A protein surface that mixes hydrocarbon side chains, charged groups and stretches of backbone poses several chemical problems at once. Burying hydrocarbon pays only if the shapes match, and any polar group stripped of water needs a new partner. The surface here belongs to a DUF2750 domain-containing protein from Geodermatophilus sp. TF02-6, and the binder is a nanobody.

Target sequence: MHQGPQRRSPVPQERLWRQVAAQRGLWGWGDADGVVPWSDDEGREAVPLWTSPEPAEAESRAGAEPGEAPVFLDLDTLLDAVGDWLAAGVTLATLRSEDGRRLPVPLGPS

Starting nanobody: QVQLVESGGGLVQAGGSLRLSCAASGSISDIIFLGWYRQAPGKQRELVAAIFIGILLMYADSVKGRFTLSRDNAKNTVYLQMNSLKPEDTAVYYCNVYDENDYWGQGTQVTVSS

Backbone model:
Amino acid sequence: MHQGPQRRSPVPQERLWRQVAAQRGLWGWGDADGVVPWSDDEGREAVPLWTSPEPAEAESRAGAEPGEAPVFLDLDTLLDAVGDWLAAGVTLATLRSEDGRRLPVPLGPS
Amino acid sequence: QVQLVESGGGLVQAGGSLRLSCAASGSISDIIFLGWYRQAPGKQRELVAAIFIGILLMYADSVKGRFTLSRDNAKNTVYLQMNSLKPEDTAVYYCNVYDENDYWGQGTQVTVSS
């Protein structure tokens, strides 16, 4: 019997993180200057992130400004961007899960 | 290229605390994914806590507010601080690191008695 975890059939959350690690980055919505946070009805800000550009487009196009599009943020860009977001007081991202729900993801140390 | 050695498991009463450690043989500062999984007998493994390159922290809903993932780059070690432990936290806990390859520790048993 195996002692460790099975590697043949990842669980749903594992597939999400393995996809992100394999593609070495995440998609956001924005322009050449970067991605922008979304605000909820209470003014709380979070950066929306996706594992692929299609859902980013589907969720963001209706309210988009000219020149906005899906933006791929590679690992180095993500690290720099988190620094900027934290400096601006944005401490939360959301990531669309495999089942379509948005997962709140704290940025940096919590 | 990375070897992982887990420690810190054991028997603890409900409400107690444990800190798991995962010591890496190489630098962990460039690792894409660091995480802890657990697997109880007869169940699928589940992701407990993860850091994606130090910027995205994720916790399972069942441990949120009770468990804290951290790292000490000087010691090449990842920690899982587990507070307010419950019997349902009983499992073998595995450290996982992903870069181009998967690296897994051997697992450390955590048993929470009521």

Residues are numbered sequentially along each chain, not by an antibody convention. All structures and binding outcomes that follow are computed predictions, and none comes from an experiment. The starting nanobody, which has no reliable placement on the target, is the first working design. Mutations are always in the nanobody.

Round 1 combines I53F in CDR2 with Y98K in CDR3, and the pair is predicted to weaken binding. One enlarges a hydrophobic side chain and the other trades a ring for a positive charge. Neither parent nor variant docks convincingly, so contacts cannot explain the loss.

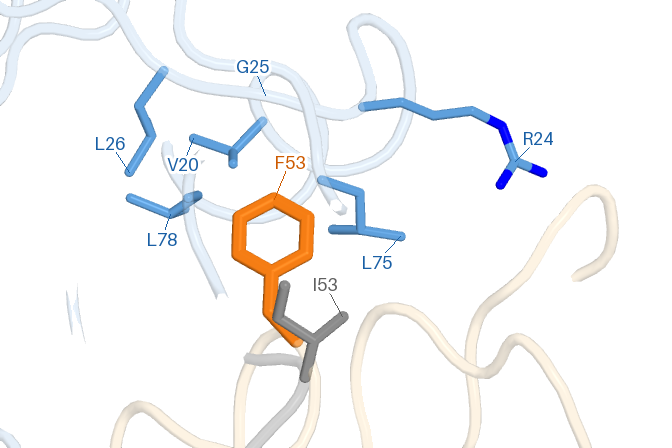
I53F near target V20, R24, L75 and L78, with the old side chain gray, the new one orange and target residues blue. Dashes in these pictures mark polar contacts in a single prediction; some don't hold up in repeat predictions, and the text doesn't count them.

Round 2 makes F33G in CDR1 and L57V in CDR2, which together are predicted to be harmless. Both remove hydrophobic bulk, but with the pose still uncertain this says little about either position. The starting sequence stays.

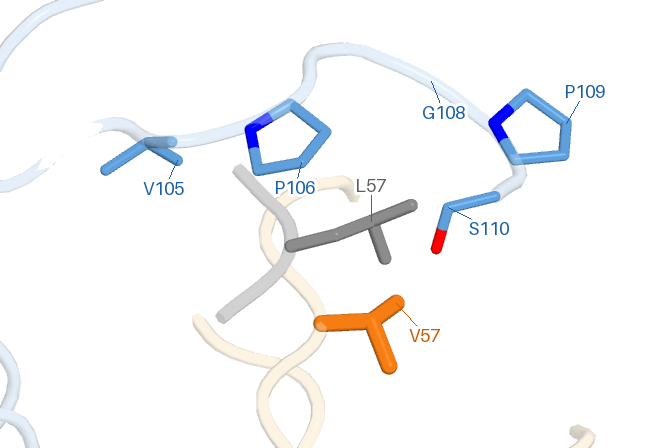
L57V beside target V105, P106 and G108.

In round 3, F52L and G54Y, both in CDR2, leave predicted binding about where it was. Some contacts do become readable: L52 rests against target W17 and V20, while Y54 finds no lasting partner. The pair is not kept.

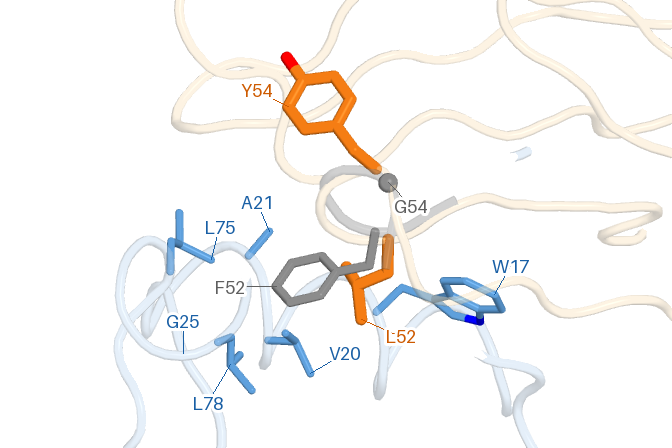
F52L and G54Y, with target W17, V20, A21 and L75.

Round 4, with L56Y in CDR2 and D102S in CDR3, gives a poorer predicted binder. It adds an aromatic ring and removes a negative charge, but there is no dependable interface in which to judge either change.

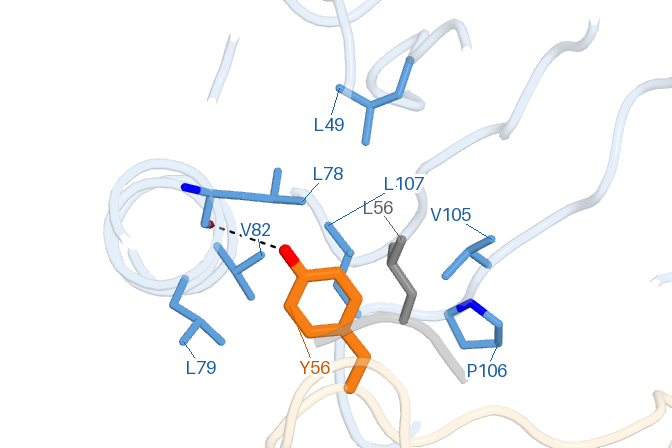
L56Y among target L78, V82, V105 and L107.

The CDR2 mutations of round 5, I53M and L56R, are disfavored by the calculation. Methionine is more flexible than isoleucine, and arginine is costlier to bury than leucine, yet the placement remains too uncertain to blame either.

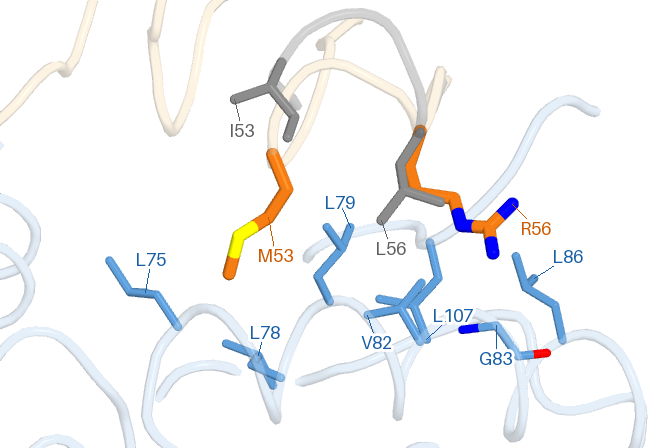
I53M and L56R near target L75, L78, L79 and V82, with the old binder laid onto the new pose.

Round 6 introduces G54K and I55V in CDR2 and is predicted to strengthen binding. Where the parent has no settled pose, V55 now lies against L79 and V82 of a target helix and against G108 in a loop, with which it also makes a backbone-to-backbone hydrogen bond. K54 only grazes target L79, G108 and P109. A compact valine plausibly fills the hydrophobic space while letting the two main chains meet, although the mutations share the credit. Both enter the working design.

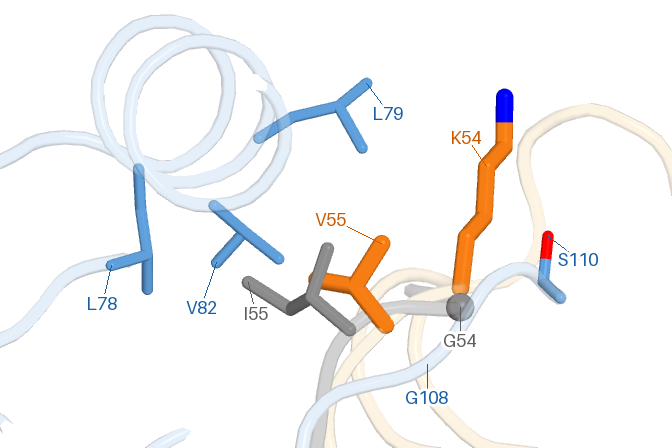
G54K and I55V beside target L78, L79, V82, G108 and S110.

Round 7 tries V55S and, just beyond CDR2, Y59Q, a combination predicted to be harmful. Serine retains only a faint touch on target L79, losing V82 and the bond to G108, and Q59 gives up the tyrosine's slight contact with target Q13. The nanobody shifts, picking up packing on L79, V82 and R18 through other residues but losing its hold on V105 and P106, including the backbone bond from its own L57. A small polar side chain may be too little to anchor this edge of the loop, and the working design stands.

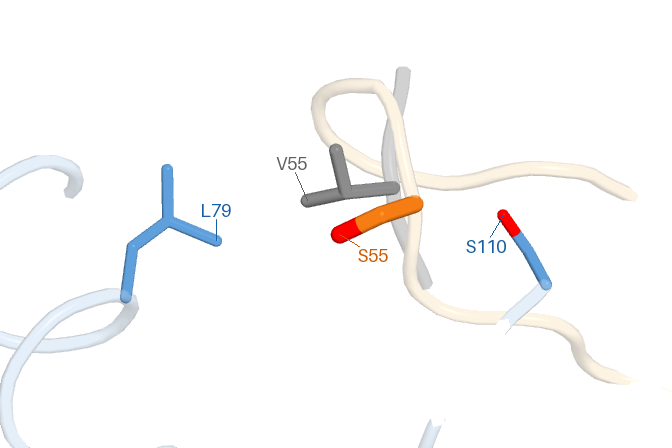
V55S with target L79 and S110, the old binder laid onto the new pose.

In round 8, V55L together with N96Y in CDR3 is strongly disfavored by the calculation. The well-defined pose disappears, and with it the evidence of packing and hydrogen bonding at position 55. Leucine may be too long for the space valine occupies, but tyrosine is also much larger than N96, which has no steady target contact in the parent. Either could be responsible.

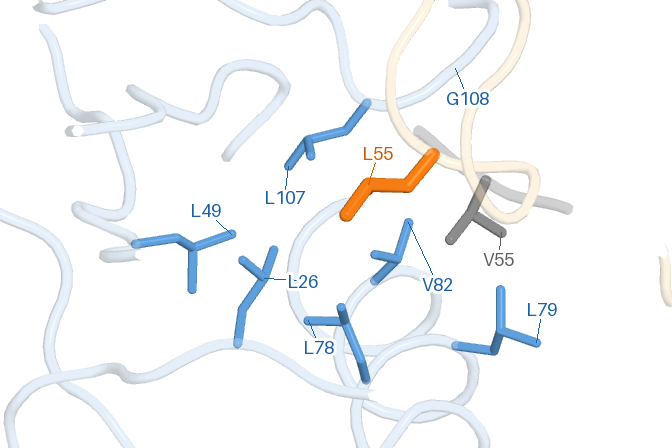
V55L among target L78, L79, V82, L107 and G108.

Round 9 pairs I53L with L57Y and yields a far better predicted binder. Nanobody I53 reaches only target L75 and L78, whereas L53 keeps both and adds V20, R24, G25 and L26. The two side chains are isomers, so moving the branch one carbon outward may be what lets leucine bridge the two helices. Y57 preserves the backbone bond and packing with target P106 and extends to G108. Elsewhere, framework Y37 gains a hydrogen bond to target E14, framework L47 meets W17, and F52 meets V105. The gain belongs to the pair, and both are carried forward.

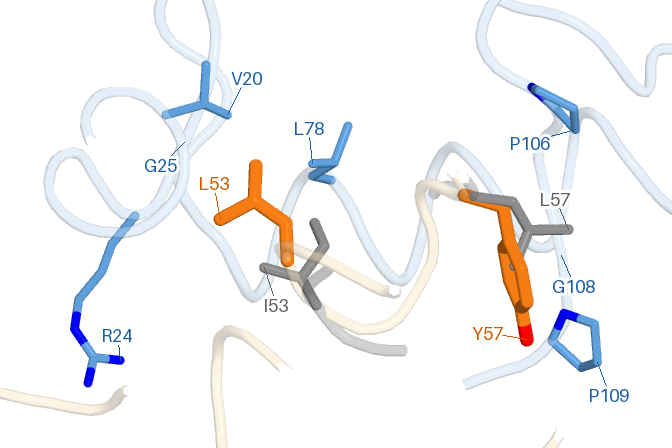
I53L and L57Y, with target V20, R24, G25, L78, P106 and G108.

Round 10 makes F52V alone, and it is predicted to strengthen binding greatly. Phenylalanine touches target W17, V20 and V105, and valine keeps the first two while exchanging V105 for A21. Its neighbors adjust: nanobody L56 now packs on W17, F33 gains R18, and L47 moves from W17 to E14, while the contacts of L53 with target L26 and of Y94 with target P5 lapse. The likely lesson is that a smaller side chain can let the surrounding residues seat better against a helix. V52 joins the working design.

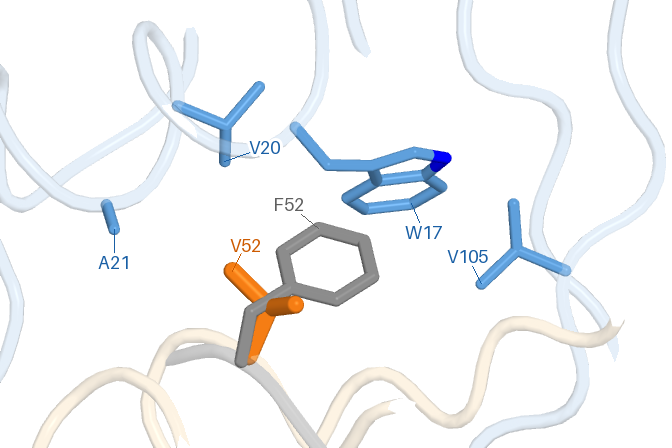
F52V beside target W17, V20, A21 and V105.

Round 11 brings I32P in CDR1 together with Y57I and is predicted to weaken binding. Proline keeps the isoleucine's contacts with target A21 and R24. I57, however, touches only G108, having lost both the packing and the backbone bond with P106. Nanobody D30 also comes close to the like-charged target D76, and L53 and K54 rearrange their contacts. The lost pairing with the target strand is a plausible cause, though proline's constraint on CDR1 could contribute. Neither is retained.

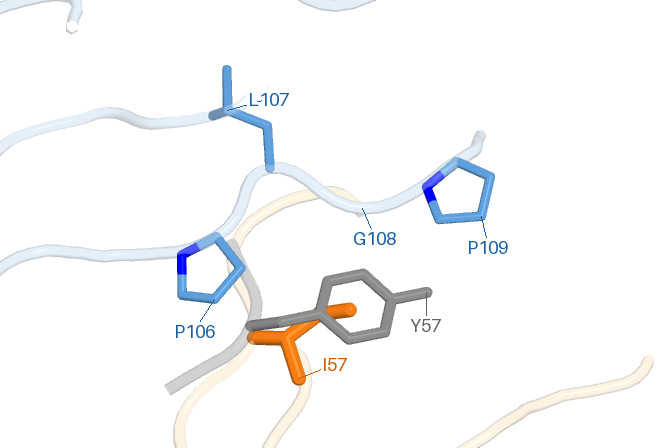
Y57I against target P106, L107, G108 and P109.

Y57F, the single mutation of round 12, is predicted to be harmless. Phenylalanine maintains the backbone bond and the packing on target P106 and G108, and it also touches L107. The tyrosine hydroxyl therefore appears dispensable. With no clear gain, Y57 stays.

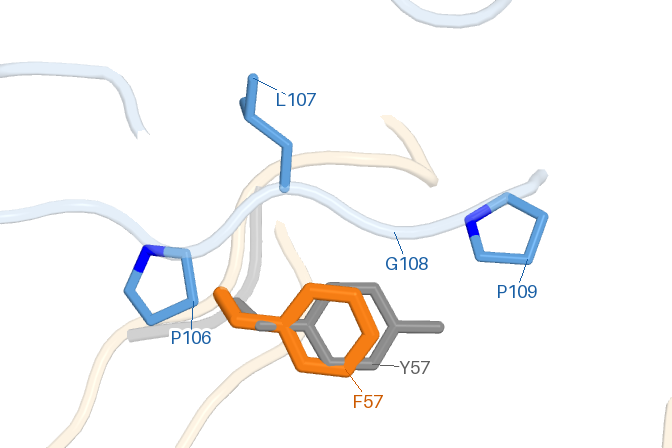
Y57F with target P106, L107, G108 and P109.

Round 13 changes CDR3 with Y98L and D102Y, and the result is a poorer predicted binder. D102 forms a salt bridge with target R18, whereas Y102 can lean on the arginine but cannot balance its charge. L98 loses the tyrosine's light touch on R18 and A21, and nanobody F33 slips off target W17. The broken ion pair is the most evident suspect, though it is not tested alone, and the working design is unchanged.

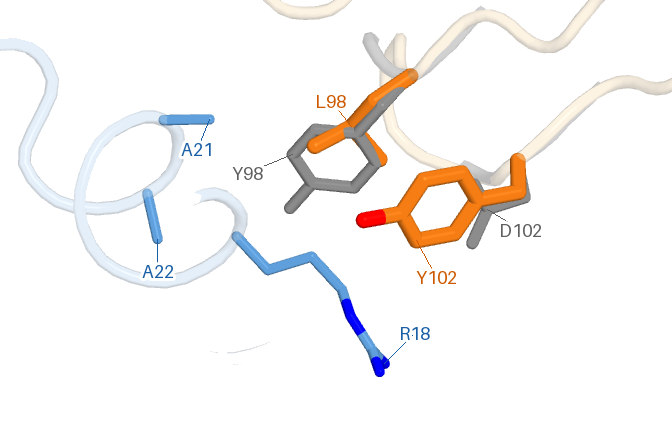
Y98L and D102Y near target R18, A21 and A22.

In round 14, L53A is predicted to be harmful. Leucine spans target V20, A21, R24, G25, L75 and L78, while alanine merely brushes L75, L78 and L79. Nanobody I32 picks up L75, evidently without making up the difference. This single change suggests that leucine earns its place by filling the space between the helices, and it remains.

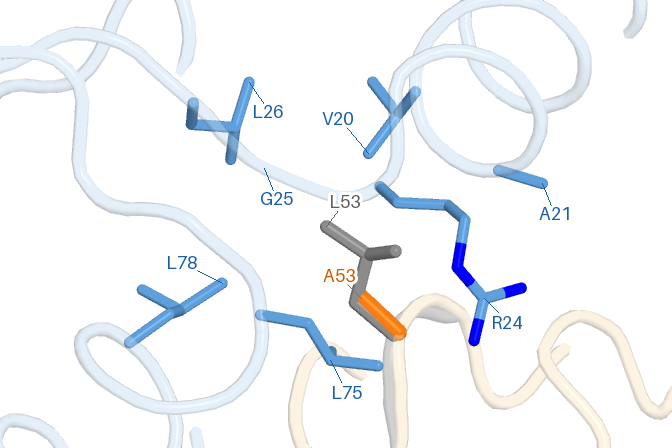
L53A among target V20, A21, R24, G25, L75 and L78.

Round 15 installs V52Y and V55Y, which are predicted to weaken binding severely. Y52 holds none of the valine's contacts with target W17, V20 and A21. Y55 keeps L79 but loses L78, V82, S110 and the backbone bond to G108. The whole pose moves, pulling nanobody L53 off V20 and R24, and F33 off R18. The rings are probably too bulky for this close approach, although their separate costs are unknown. Both valines stay.

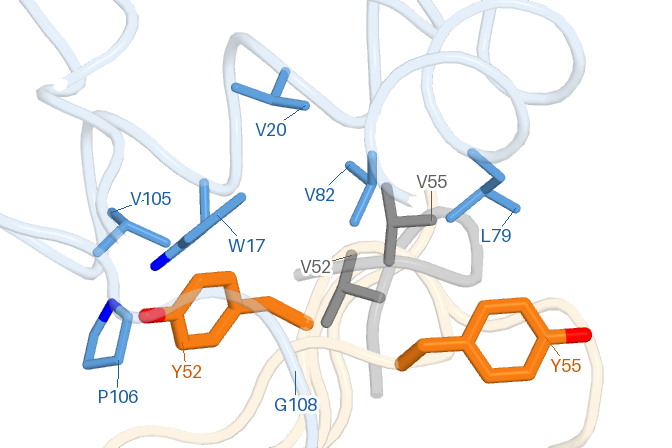
V52Y and V55Y, with target W17, V20, L79, V82 and G108.

Round 16 revisits Y57F, now with Y98H, and the calculation is essentially indifferent. F57 again keeps the backbone bond to target P106 and lies along P106, L107 and G108. H98 just reaches R18, where tyrosine skims both R18 and A21. Position 98 seems peripheral, which lends some support to the salt bridge as the explanation for round 13. Neither mutation is adopted.

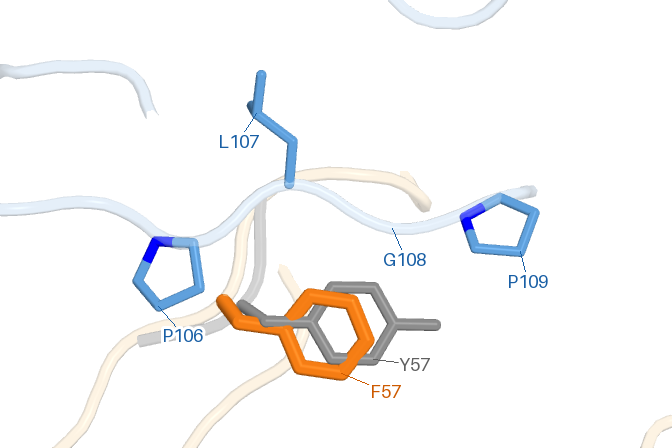
Y57F alongside target P106, L107 and G108.

Round 17 combines I32P with L53N and gives a much poorer predicted binder. P32 still contacts target A21 and R24. N53 donates a hydrogen bond to the backbone of V20 and touches V20, R24 and L75, but gives up A21, G25 and L78. Nanobody K54 moves from L79 to L75, and both it and V55 lose S110. Asparagine is close to leucine in shape, so the likely trouble is a polar amide in largely hydrophobic surroundings, poorly repaid by its new bond. Proline may share the blame, and both are discarded.

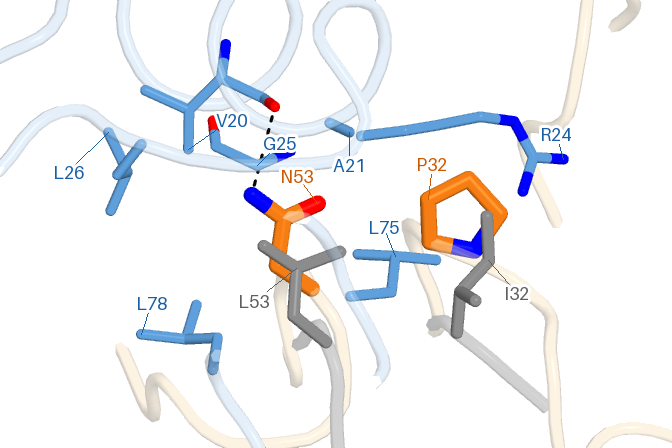
I32P and L53N near target V20, A21, R24, L75 and L78.

The best design overall is the one reached in round 10. It carries F52V, I53L, G54K, I55V and L57Y, all in CDR2, and is a far better predicted binder than the start, with a confidently modelled interface.

Final nanobody: QVQLVESGGGLVQAGGSLRLSCAASGSISDIIFLGWYRQAPGKQRELVAAIVLKVLYMYADSVKGRFTLSRDNAKNTVYLQMNSLKPEDTAVYYCNVYDENDYWGQGTQVTVSS

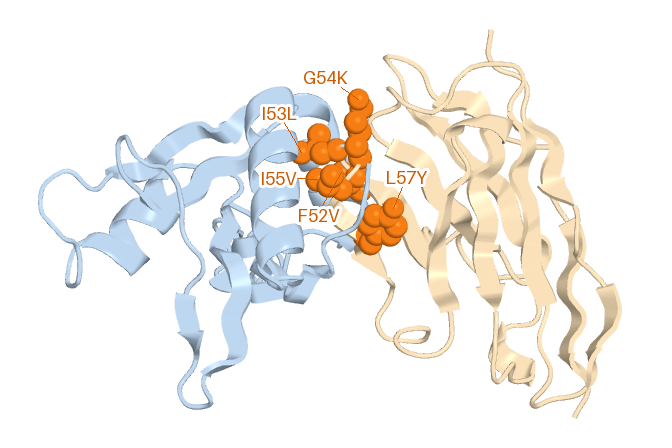
The whole final complex, with the target pale blue, the nanobody pale orange and the side chains that differ from the start as orange spheres.

For this target, the predictions favor a CDR2 of closely sized hydrophobic side chains. Nanobody position 52 does best with a compact valine against target W17, V20 and A21, and position 53 with a leucine reaching from V20 and R24 across to L75 and L78. Position 55 suits a valine against L78, L79 and V82, with its backbone bonded to G108. Position 57 accepts tyrosine or phenylalanine, either of which preserves the backbone bond to P106. K54 lies along L79 and S110, with no sign that its charge is needed, and L56 and M58 help cover W17.

Around this core, nanobody I32 and F33 pack on the helix running from target W17 toward R24, and the target's charges find polar partners: Y37 bonds to E14 and R18, N96 to R18, and an acidic D102 pairs with R18. The calculations argue against aromatic bulk at 52 and against shrinking 53. Less cleanly, because the mutations come in pairs, they also disfavor a polar residue at 53, a larger or polar one at 55, isoleucine at 57, and loss of the negative charge at 102.